Q: Which surface of the target does the binder cover?

A: The target is the protein component of ribonuclease P from Eggerthellaceae. The binder, an antibody Fv, covers a helix near the N-terminus, the strand after it, a second strand with its adjoining loop, and part of the C-terminal helix. All structures and binding effects here are computed, not measured.

Q: Here is the target: MRNTIKSSTEISSIFTHGKRYNTSGMTLIVLDAQHGPSGRVAFIAGKKNGNAVWRNAAKRRMRALCADFGGSISGLDIVFLAKRRILQLPYQKLQNEGMKIMRSLRKEEAQRNEQEA

And the starting design: VH: DVQLQESGPSLVKPSQTLSLTCSVTGDSISRESWSWIRKFPGNRLEYMGYVNAEGTTFYNPSLKSRISITRDTSKNQYYLDLNSVTTEDTATYYCANGELRYWGQGTLVTVSA VL: DIVLTQSPATLSVTPGNSVSLSCRASQSVNNFLHWYQQKSHESPRLLIKYASTRASGIPSRFRGRGRGTRFRLSINSVETEDFGMYFCQQSLNPPYTFGGGTKLEIK

Co-folded model of the target and the binder:
Amino acid sequence: MRNTIKSSTEISSIFTHGKRYNTSGMTLIVLDAQHGPSGRVAFIAGKKNGNAVWRNAAKRRMRALCADFGGSISGLDIVFLAKRRILQLPYQKLQNEGMKIMRSLRKEEAQRNEQEA
Amino acid sequence: DVQLQESGPSLVKPSQTLSLTCSVTGDSISRESWSWIRKFPGNRLEYMGYVNAEGTTFYNPSLKSRISITRDTSKNQYYLDLNSVTTEDTATYYCANGELRYWGQGTLVTVSA
Amino acid sequence: DIVLTQSPATLSVTPGNSVSLSCRASQSVNNFLHWYQQKSHESPRLLIKYASTRASGIPSRFRGRGRGTRFRLSINSVETEDFGMYFCQQSLNPPYTFGGGTKLEIK
């Protein structure tokens, strides 16, 4: 499995009910995994923020950041939503902000999994 | 851990507005969606509506003209207002998060003359 | 609105026996079907999310399955703490809806 969320219904559910974690260049929107126990991700750059060139570059930036963060988190569906300024900010700033959030999420999910044992 | 607690009057007269508060601890309400659900006598559950992280609301069409869900992020509280109540609105009212995983303890509201 | 029909309305069982509860949706809800337990004087407790995934802390004797319009909750070797009301709930389309419930009671 590529760990990618492809269902428009599942994406809509994340936007409706998911928990927001904001950074200067993107928002992470987090929901409990909707399809099996594996974690999945999606990368979204809205048309209102830029043209196709910008959207593809924004998604490529977020994929690189996600890889730096260690990929998906078991038990969670996470949408990476680009803000308009994502390509205007230093990569390291985005990396530092996102890593902080992802480490916190991994810690919380590890604690939940221990309680389920 | 996230905890929710309903508060408000236990008795409301017909035609008045039922107003309830949900106090949330353990996380900020600004980050996700928050719901109201009620349980009628006879064990029938009804989803009433939500307010999402952007402050956008959804209301059950059966309640559309009577219901308002609002929030105050500085107090970490969200609210239910139900206008023009009748005895048919007698129920136990629950607050819950948007995924309906965390629930308050519930508060019985009786609508009676 | 999507109607969820639960059957049976009441299910009597001797502890140690296994049971299966049914929930039927009036139209497909894919896997957006969740199960709750509610005991007297308590709030609903999430048991199963997305048709088949047990919530945190739920014993393995609880198992959910189904997709589309037909769903079941199984409880293997019912224990005395399992008696109470069971509700299914769909989250595909607002307004989200609940089933009418199944009362699990001691035989």
């Amino acid at each position: 499995m590529r760990n990618t969320i492809k269902s428009s219904t599942e994406i809509s559910s994340i936007f409706t009910h998911g928990k927001r974690y904001n950074t200067s260049g993107m928002t992470l929107i987090v929901l409990d995994a909707q399809h099996g126990p594996s974690g999945r991700v999606a990368f979204i750059a809205g048309k209102k923020n830029g043209n196709a060139v910008w959207r593809n570059a924004a998604k490529r930036r977020m994929r690189a950041l996600c890889a730096d963060f260690g990929g998906s988190i078991s038990g969670l569906d996470i949408v990476f939503l680009a803000k308009r300024r994502i390509l205007q900010l230093p990569y390291q700033k985005l990396q530092n902000e996102g890593m902080k959030i992802m480490r916190s999420l991994r810690k919380e999910e590890a604690q939940r999994n221990e309680q389920e044992a | 851990d996230v905890q929710l607690q309903e508060s408000g009057p236990s008795l409301v007269k017909p035609s008045q507005t039922l107003s309830l508060t949900c106090s949330v601890t353990g996380d900020s309400i600004s980050r996700e969606s928050w719901s109201w659900i009620r349980k009628f006598p006879g064990n029938r559950l009804e989803y009433m509506g939500y307010v999402n992280a952007e402050g956008t609301t959804f209301y059950n069409p059966s309640l559309k003209s009577r219901i308002s869900i609002t929030r105050d992020t500085s107090k970490n509280q969200y609210y239910l207002d139900l206008n023009s109540v009748t005895t048919e609105d007698t129920a136990t009212y629950y607050c819950a998060n948007g995924e309906l995983r965390y629930w308050g303890q519930g508060t019985l509201v009786t609508v009676s003359a | 609105d999507i109607v969820l029909t639960q059957s049976p309305a009441t299910l009597s069982v001797t502890p140690g026996n296994s049971v299966s509860l049914s929930c039927r949706a009036s139209q497909s809800v894919n896997n957006f079907l969740h199960w709750y337990q509610q005991k007297s004087h308590e709030s609903p407790r999430l048991l199963i999310k997305y048709a088949s995934t047990r919530a945190s802390g739920i014993p393995s004797r609880f198992r959910g399955r189904g997709r589309g319009t037909r769903f079941r909750l199984s409880i293997n070797s019912v224990e005395t703490e399992d008696f109470g009301m069971y509700f299914c709930q769909q989250s595909l389309n607002p307004p989200y809806t609940f089933g009418g419930g199944t009362k699990l009671e001691i035989k």

How are residues named?

A: H: marks the heavy chain and L: the light, numbered sequentially along each chain rather than by an antibody scheme. Unprefixed residues are the target's. Each design is built on and compared with the working design, the best so far.

Q: H:Y50 in CDR-H2 rests against T16 and H17. Should I expect H:Y50T to leave binding intact, or change it?

A: Change it, much for the worse, in the prediction. No reliable binding pose emerges. Threonine is probably too short to replace the ring's broad contact with the helix.

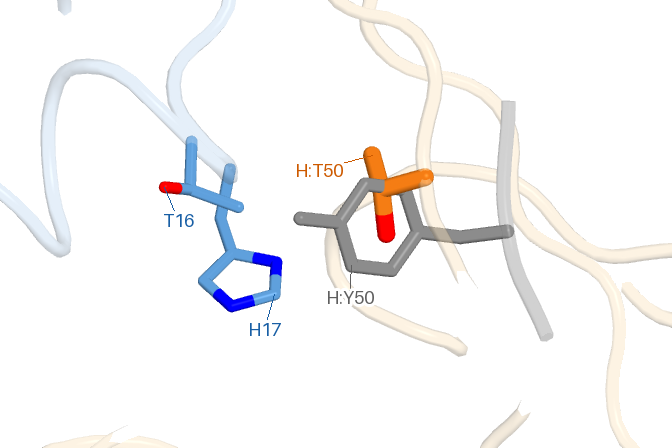
H:Y50T beside T16 and H17, with the old side chain gray, the new one orange and target residues blue. Dashes in these pictures mark polar contacts in a single prediction; the text goes by what most predictions agree on, which may be fewer bonds.

Q: H:R31 in CDR-H1 lies against Y21 and the like-charged K19, and its backbone hydrogen-bonds to that of R20. H:E54 forms a salt bridge with R20. Is binding lost with H:R31E+H:E54Q?

A: Yes, predicted binding declines sharply, and the model cannot place the antibody with confidence. Glutamine cannot keep the salt bridge, but either swap could be responsible.

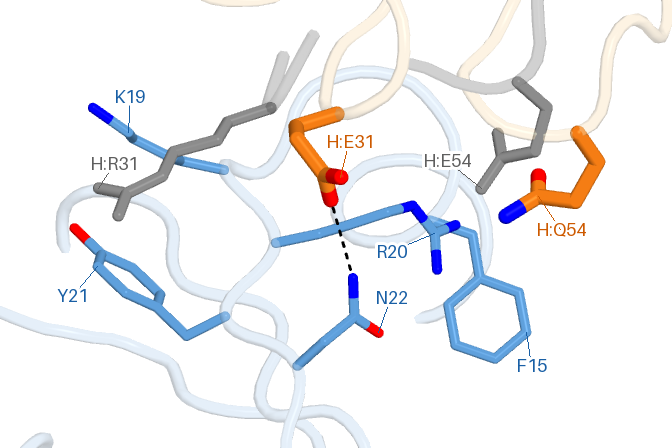
H:R31E+H:E54Q near K19, R20 and Y21.

Q: L:F32 in CDR-L1 sits against T9 and E10. Tell me whether L:F32L gains or loses affinity.

A: It loses a great deal of predicted affinity, leaving no dependable pose. Leucine is also hydrophobic, so the ring's size or flat shape seems to matter.

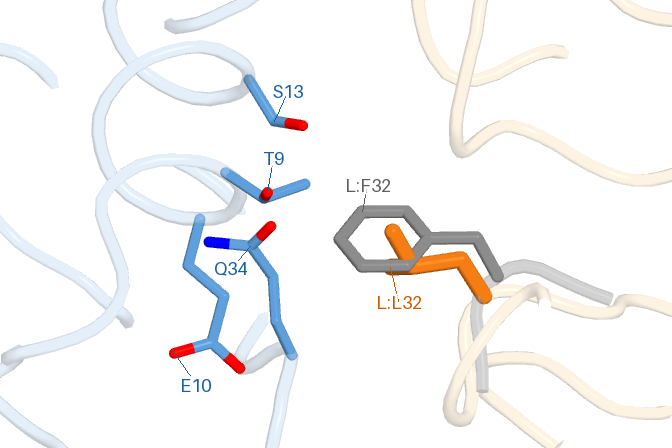
L:F32L with T9, E10, S13 and Q34.

Q: H:D27 in CDR-H1 makes a salt bridge with K19. What is the expected effect of H:D27G?

A: It is expected to diminish binding. Glycine makes no lasting contact with the target, and losing the charge pair is the likely cost.

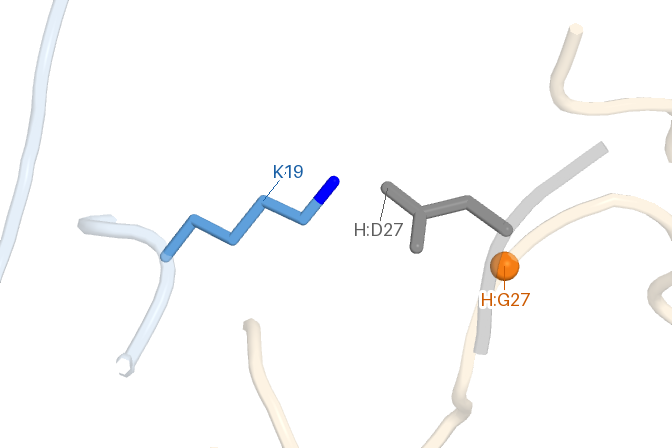
H:D27G beside K19.

Q: H:G98 in CDR-H3 just grazes H17. Should I expect H:G98F to change binding?

A: Yes, it is predicted to be far worse, with no trustworthy pose. There is probably no room for a ring so close to H17.

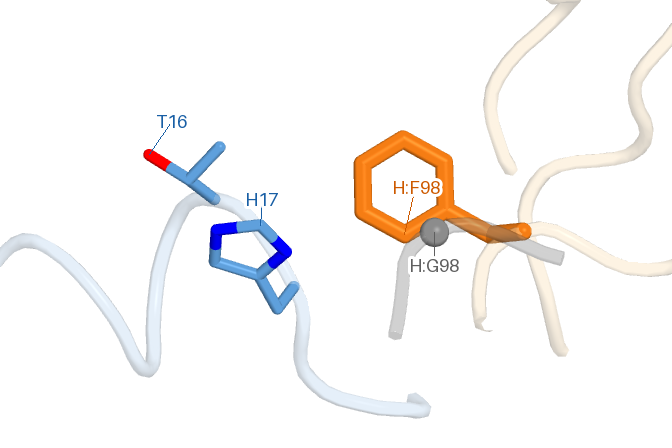
H:G98F near T16 and H17.

Q: L:A55 in CDR-L2 has only a glancing contact with E116. Is binding lost with L:A55T?

A: No, predicted binding is preserved. Threonine brushes E116 just as lightly, so this edge position seems to contribute little. The working design keeps alanine.

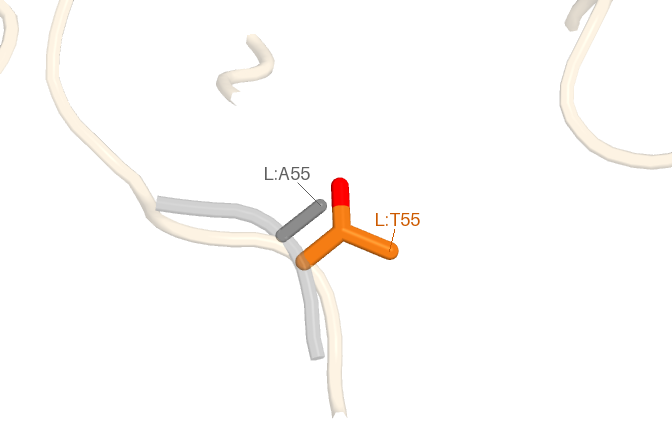
L:A55T, with no target residue close enough to draw.

Q: H:A53 in CDR-H2 leans on R20, while H:R31 contacts K19, R20 and Y21. Does H:R31L+H:A53G gain or lose affinity?

A: It loses heavily in the prediction, and its placement becomes uncertain. Glycine removes a methyl group beside R20, and leucine puts a nonpolar side chain by K19. Their effects cannot be separated.

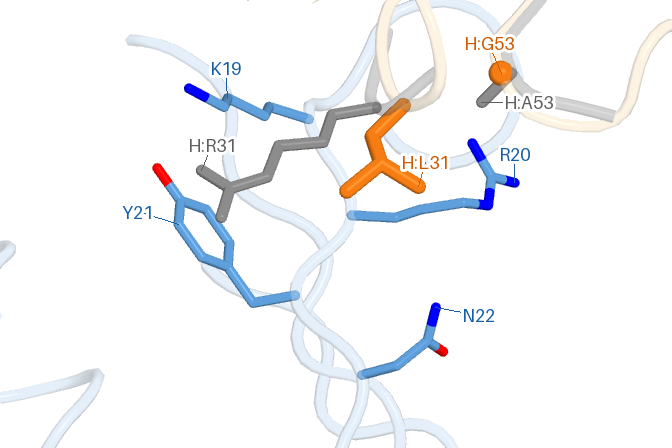
H:R31L+H:A53G near K19, R20 and Y21.

Q: H:E99 in CDR-H3 lies against L31, close to the like-charged D32. What is the expected effect of H:E99L?

A: It is expected to enhance binding, and it joins the working design. Leucine touches both L31 and H17, probably supplying a better nonpolar fit while removing repulsion from D32. Elsewhere, H:R101 no longer sits near the like-charged R112, and L:S56 loses its contact with E116.

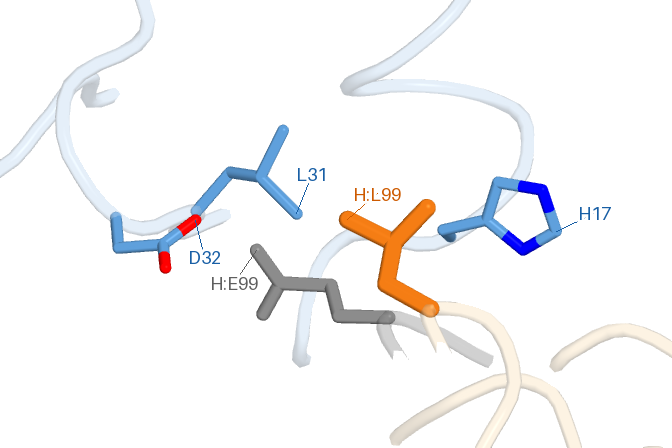
H:E99L among H17, L31 and D32.

Q: With H:L99 now against H17 and L31, should I expect H:L99D to leave binding intact?

A: No, the predicted change is for the worse. Aspartate touches L31 but loses H17 and returns a negative charge beside D32, which likely explains it. H:R101 is near R112 again, and L:F32 picks up E10.

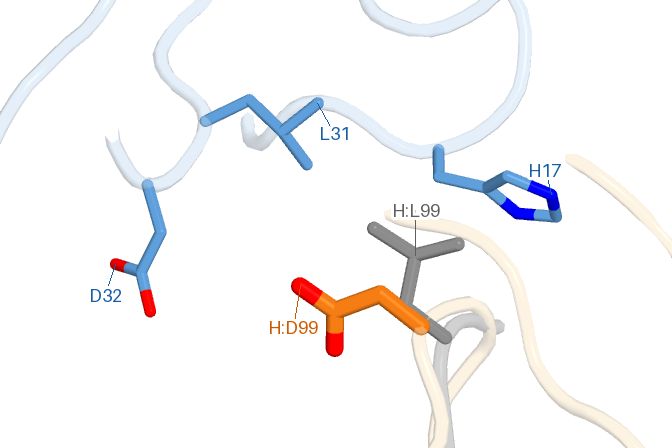
H:L99D among H17, L31 and D32.

Q: H:Y50 covers T16 and H17, and H:L99 covers H17 and L31. Is binding lost with H:Y50F+H:L99N?

A: Yes, modelled binding declines. Phenylalanine keeps both of tyrosine's contacts, whereas asparagine only skims H17, L31 and D32. That points toward the loss of leucine, though the missing hydroxyl may also count.

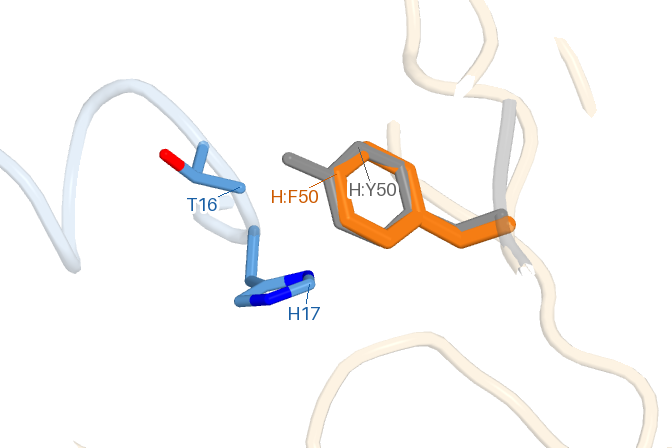
H:Y50F beside T16 and H17.

Q: In CDR-L1, L:N30 has no stable target contact, and L:N31 hydrogen-bonds to the backbone of Q34. Tell me whether L:N30K+L:N31S gains or loses affinity.

A: It gains predicted affinity, and both swaps are carried forward. Lysine only grazes T9, and serine gives up the hydrogen bond. On the heavy chain, H:R31 adds a hydrogen bond to the R20 backbone and has less exposure to the charge of K19. The contacts at the swapped positions do not explain the gain.

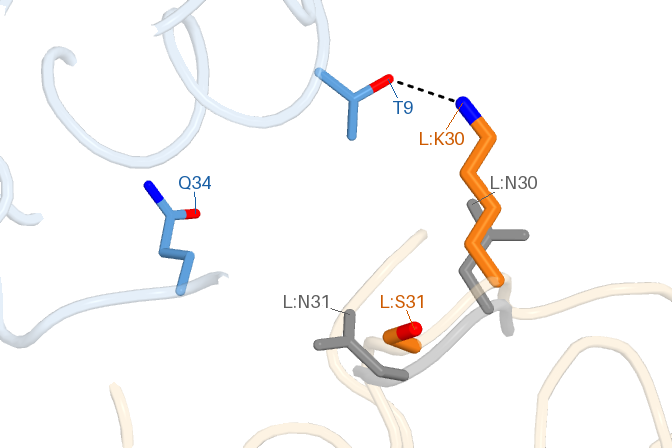
L:N30K+L:N31S near T9 and Q34.

Q: L:P94 in CDR-L3 makes no persistent contact with the target. What is the expected effect of L:P94N?

A: Essentially none is expected. Asparagine does not engage the target either, and the working design keeps proline.

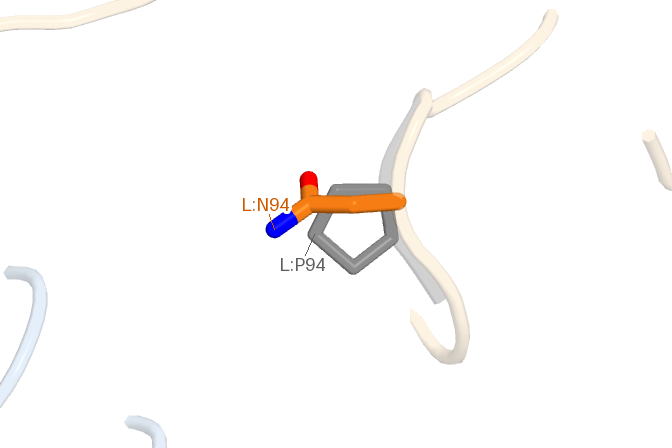
L:P94N, with no target residue near enough to show.

Q: H:N52 in CDR-H2 lightly brushes T16. Should I expect H:N52I to leave binding intact, or change it?

A: Change it, for the better, according to the prediction, so it enters the working design. Isoleucine settles against T16, plausibly because its branched hydrocarbon suits threonine's methyl group. Meanwhile, H:E32 loses contact with K19, and the charge of H:R31 is close to that lysine again.

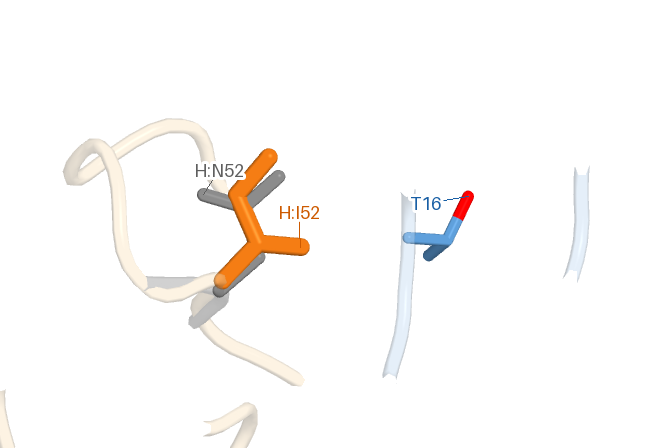
H:N52I beside T16.

Q: H:R31 lies against K19 and shares a backbone hydrogen bond with R20, while L:S31 has no regular target contact. Is binding lost with H:R31Q+L:S31N?

A: No, it is predicted to stay about the same. Glutamine keeps those contacts, removes the like-charge pairing and adds a hydrogen bond to the R20 backbone. Asparagine restores the bond to Q34. These apparent gains bring no clear net benefit, and neither swap is kept.

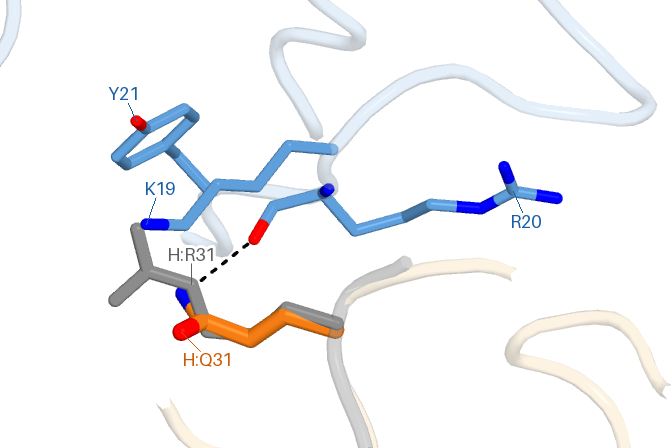
H:R31Q near K19, R20 and Y21.

Q: H:L99 touches H17 and L31, and L:S56 in CDR-L2 rests on E116 in the working design. Does H:L99F+L:S56K gain or lose affinity?

A: It loses predicted affinity. Phenylalanine leaves L31 and scarcely meets H17. The lysine hydrogen-bonds to E116 through its backbone but lies against the positive R112. A poorly fitting ring or the neighboring charges could each be the cause.

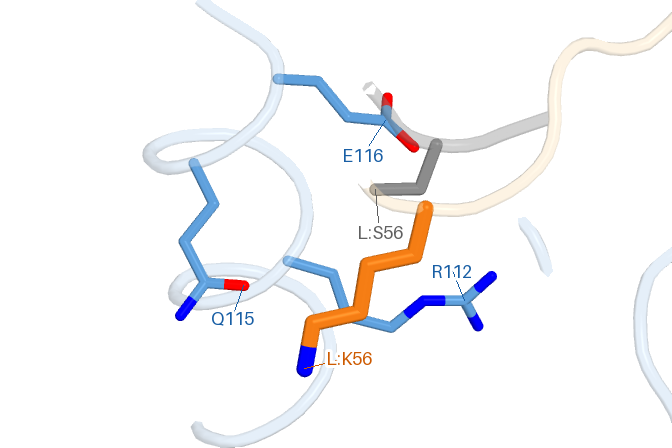
L:S56K near R112, Q115 and E116.

Q: H:G98 still makes only slight contact with H17. What is the expected effect of H:G98Q?

A: It is expected to diminish binding greatly. Glutamine presses against H17, but H:L99 and L:Y96 lose their close fit with that histidine, H:Y50 loses T16, and H:R101 comes near R112. As with phenylalanine, a side chain here seems to crowd the site.

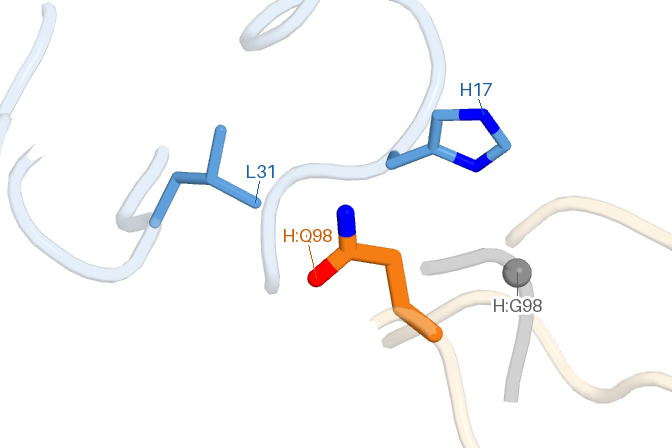
H:G98Q beside H17 and L31.

Q: Which design comes out best overall?

A: The one carrying H:N52I+H:E99L+L:N30K+L:N31S. It is predicted to bind far better than the start, with a confidently modelled interface.

Its sequence is: VH: DVQLQESGPSLVKPSQTLSLTCSVTGDSISRESWSWIRKFPGNRLEYMGYVIAEGTTFYNPSLKSRISITRDTSKNQYYLDLNSVTTEDTATYYCANGLLRYWGQGTLVTVSA VL: DIVLTQSPATLSVTPGNSVSLSCRASQSVKSFLHWYQQKSHESPRLLIKYASTRASGIPSRFRGRGRGTRFRLSINSVETEDFGMYFCQQSLNPPYTFGGGTKLEIK

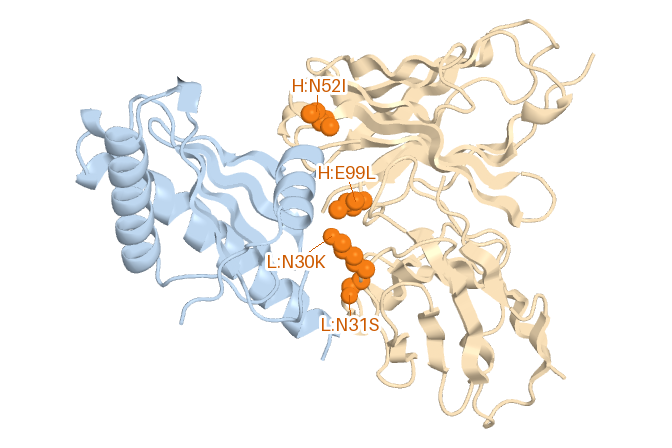
The final complex, with the target pale blue, the binder pale orange and side chains that differ from the start as orange spheres.

Q: What does this target want from a binder?

A: The predictions favor a close, largely nonpolar fit around T16, H17 and L31: an aromatic ring at H:50, isoleucine at H:52, leucine at H:99 and glycine at H:98. H:S33 and L:Y96 hydrogen-bond to H17, though neither was varied. Phenylalanine is preferred to leucine at L:32, against T9.

Around that core they favor complementary charges. H:D27 pairs with K19, H:E54 with R20, and H:R101 and L:K49 with D32, although only the first pair was probed alone. H:31 holds the R20 backbone with either arginine or glutamine. L:K30 and L:S31 help as a pair, while L:55 and L:94 tolerate the swaps tried.

The predictions argue against bulk at H:98, an acidic residue at H:99 beside D32, shrinking H:Y50 or L:F32 to a nonaromatic side chain, and removing the charge partner of K19.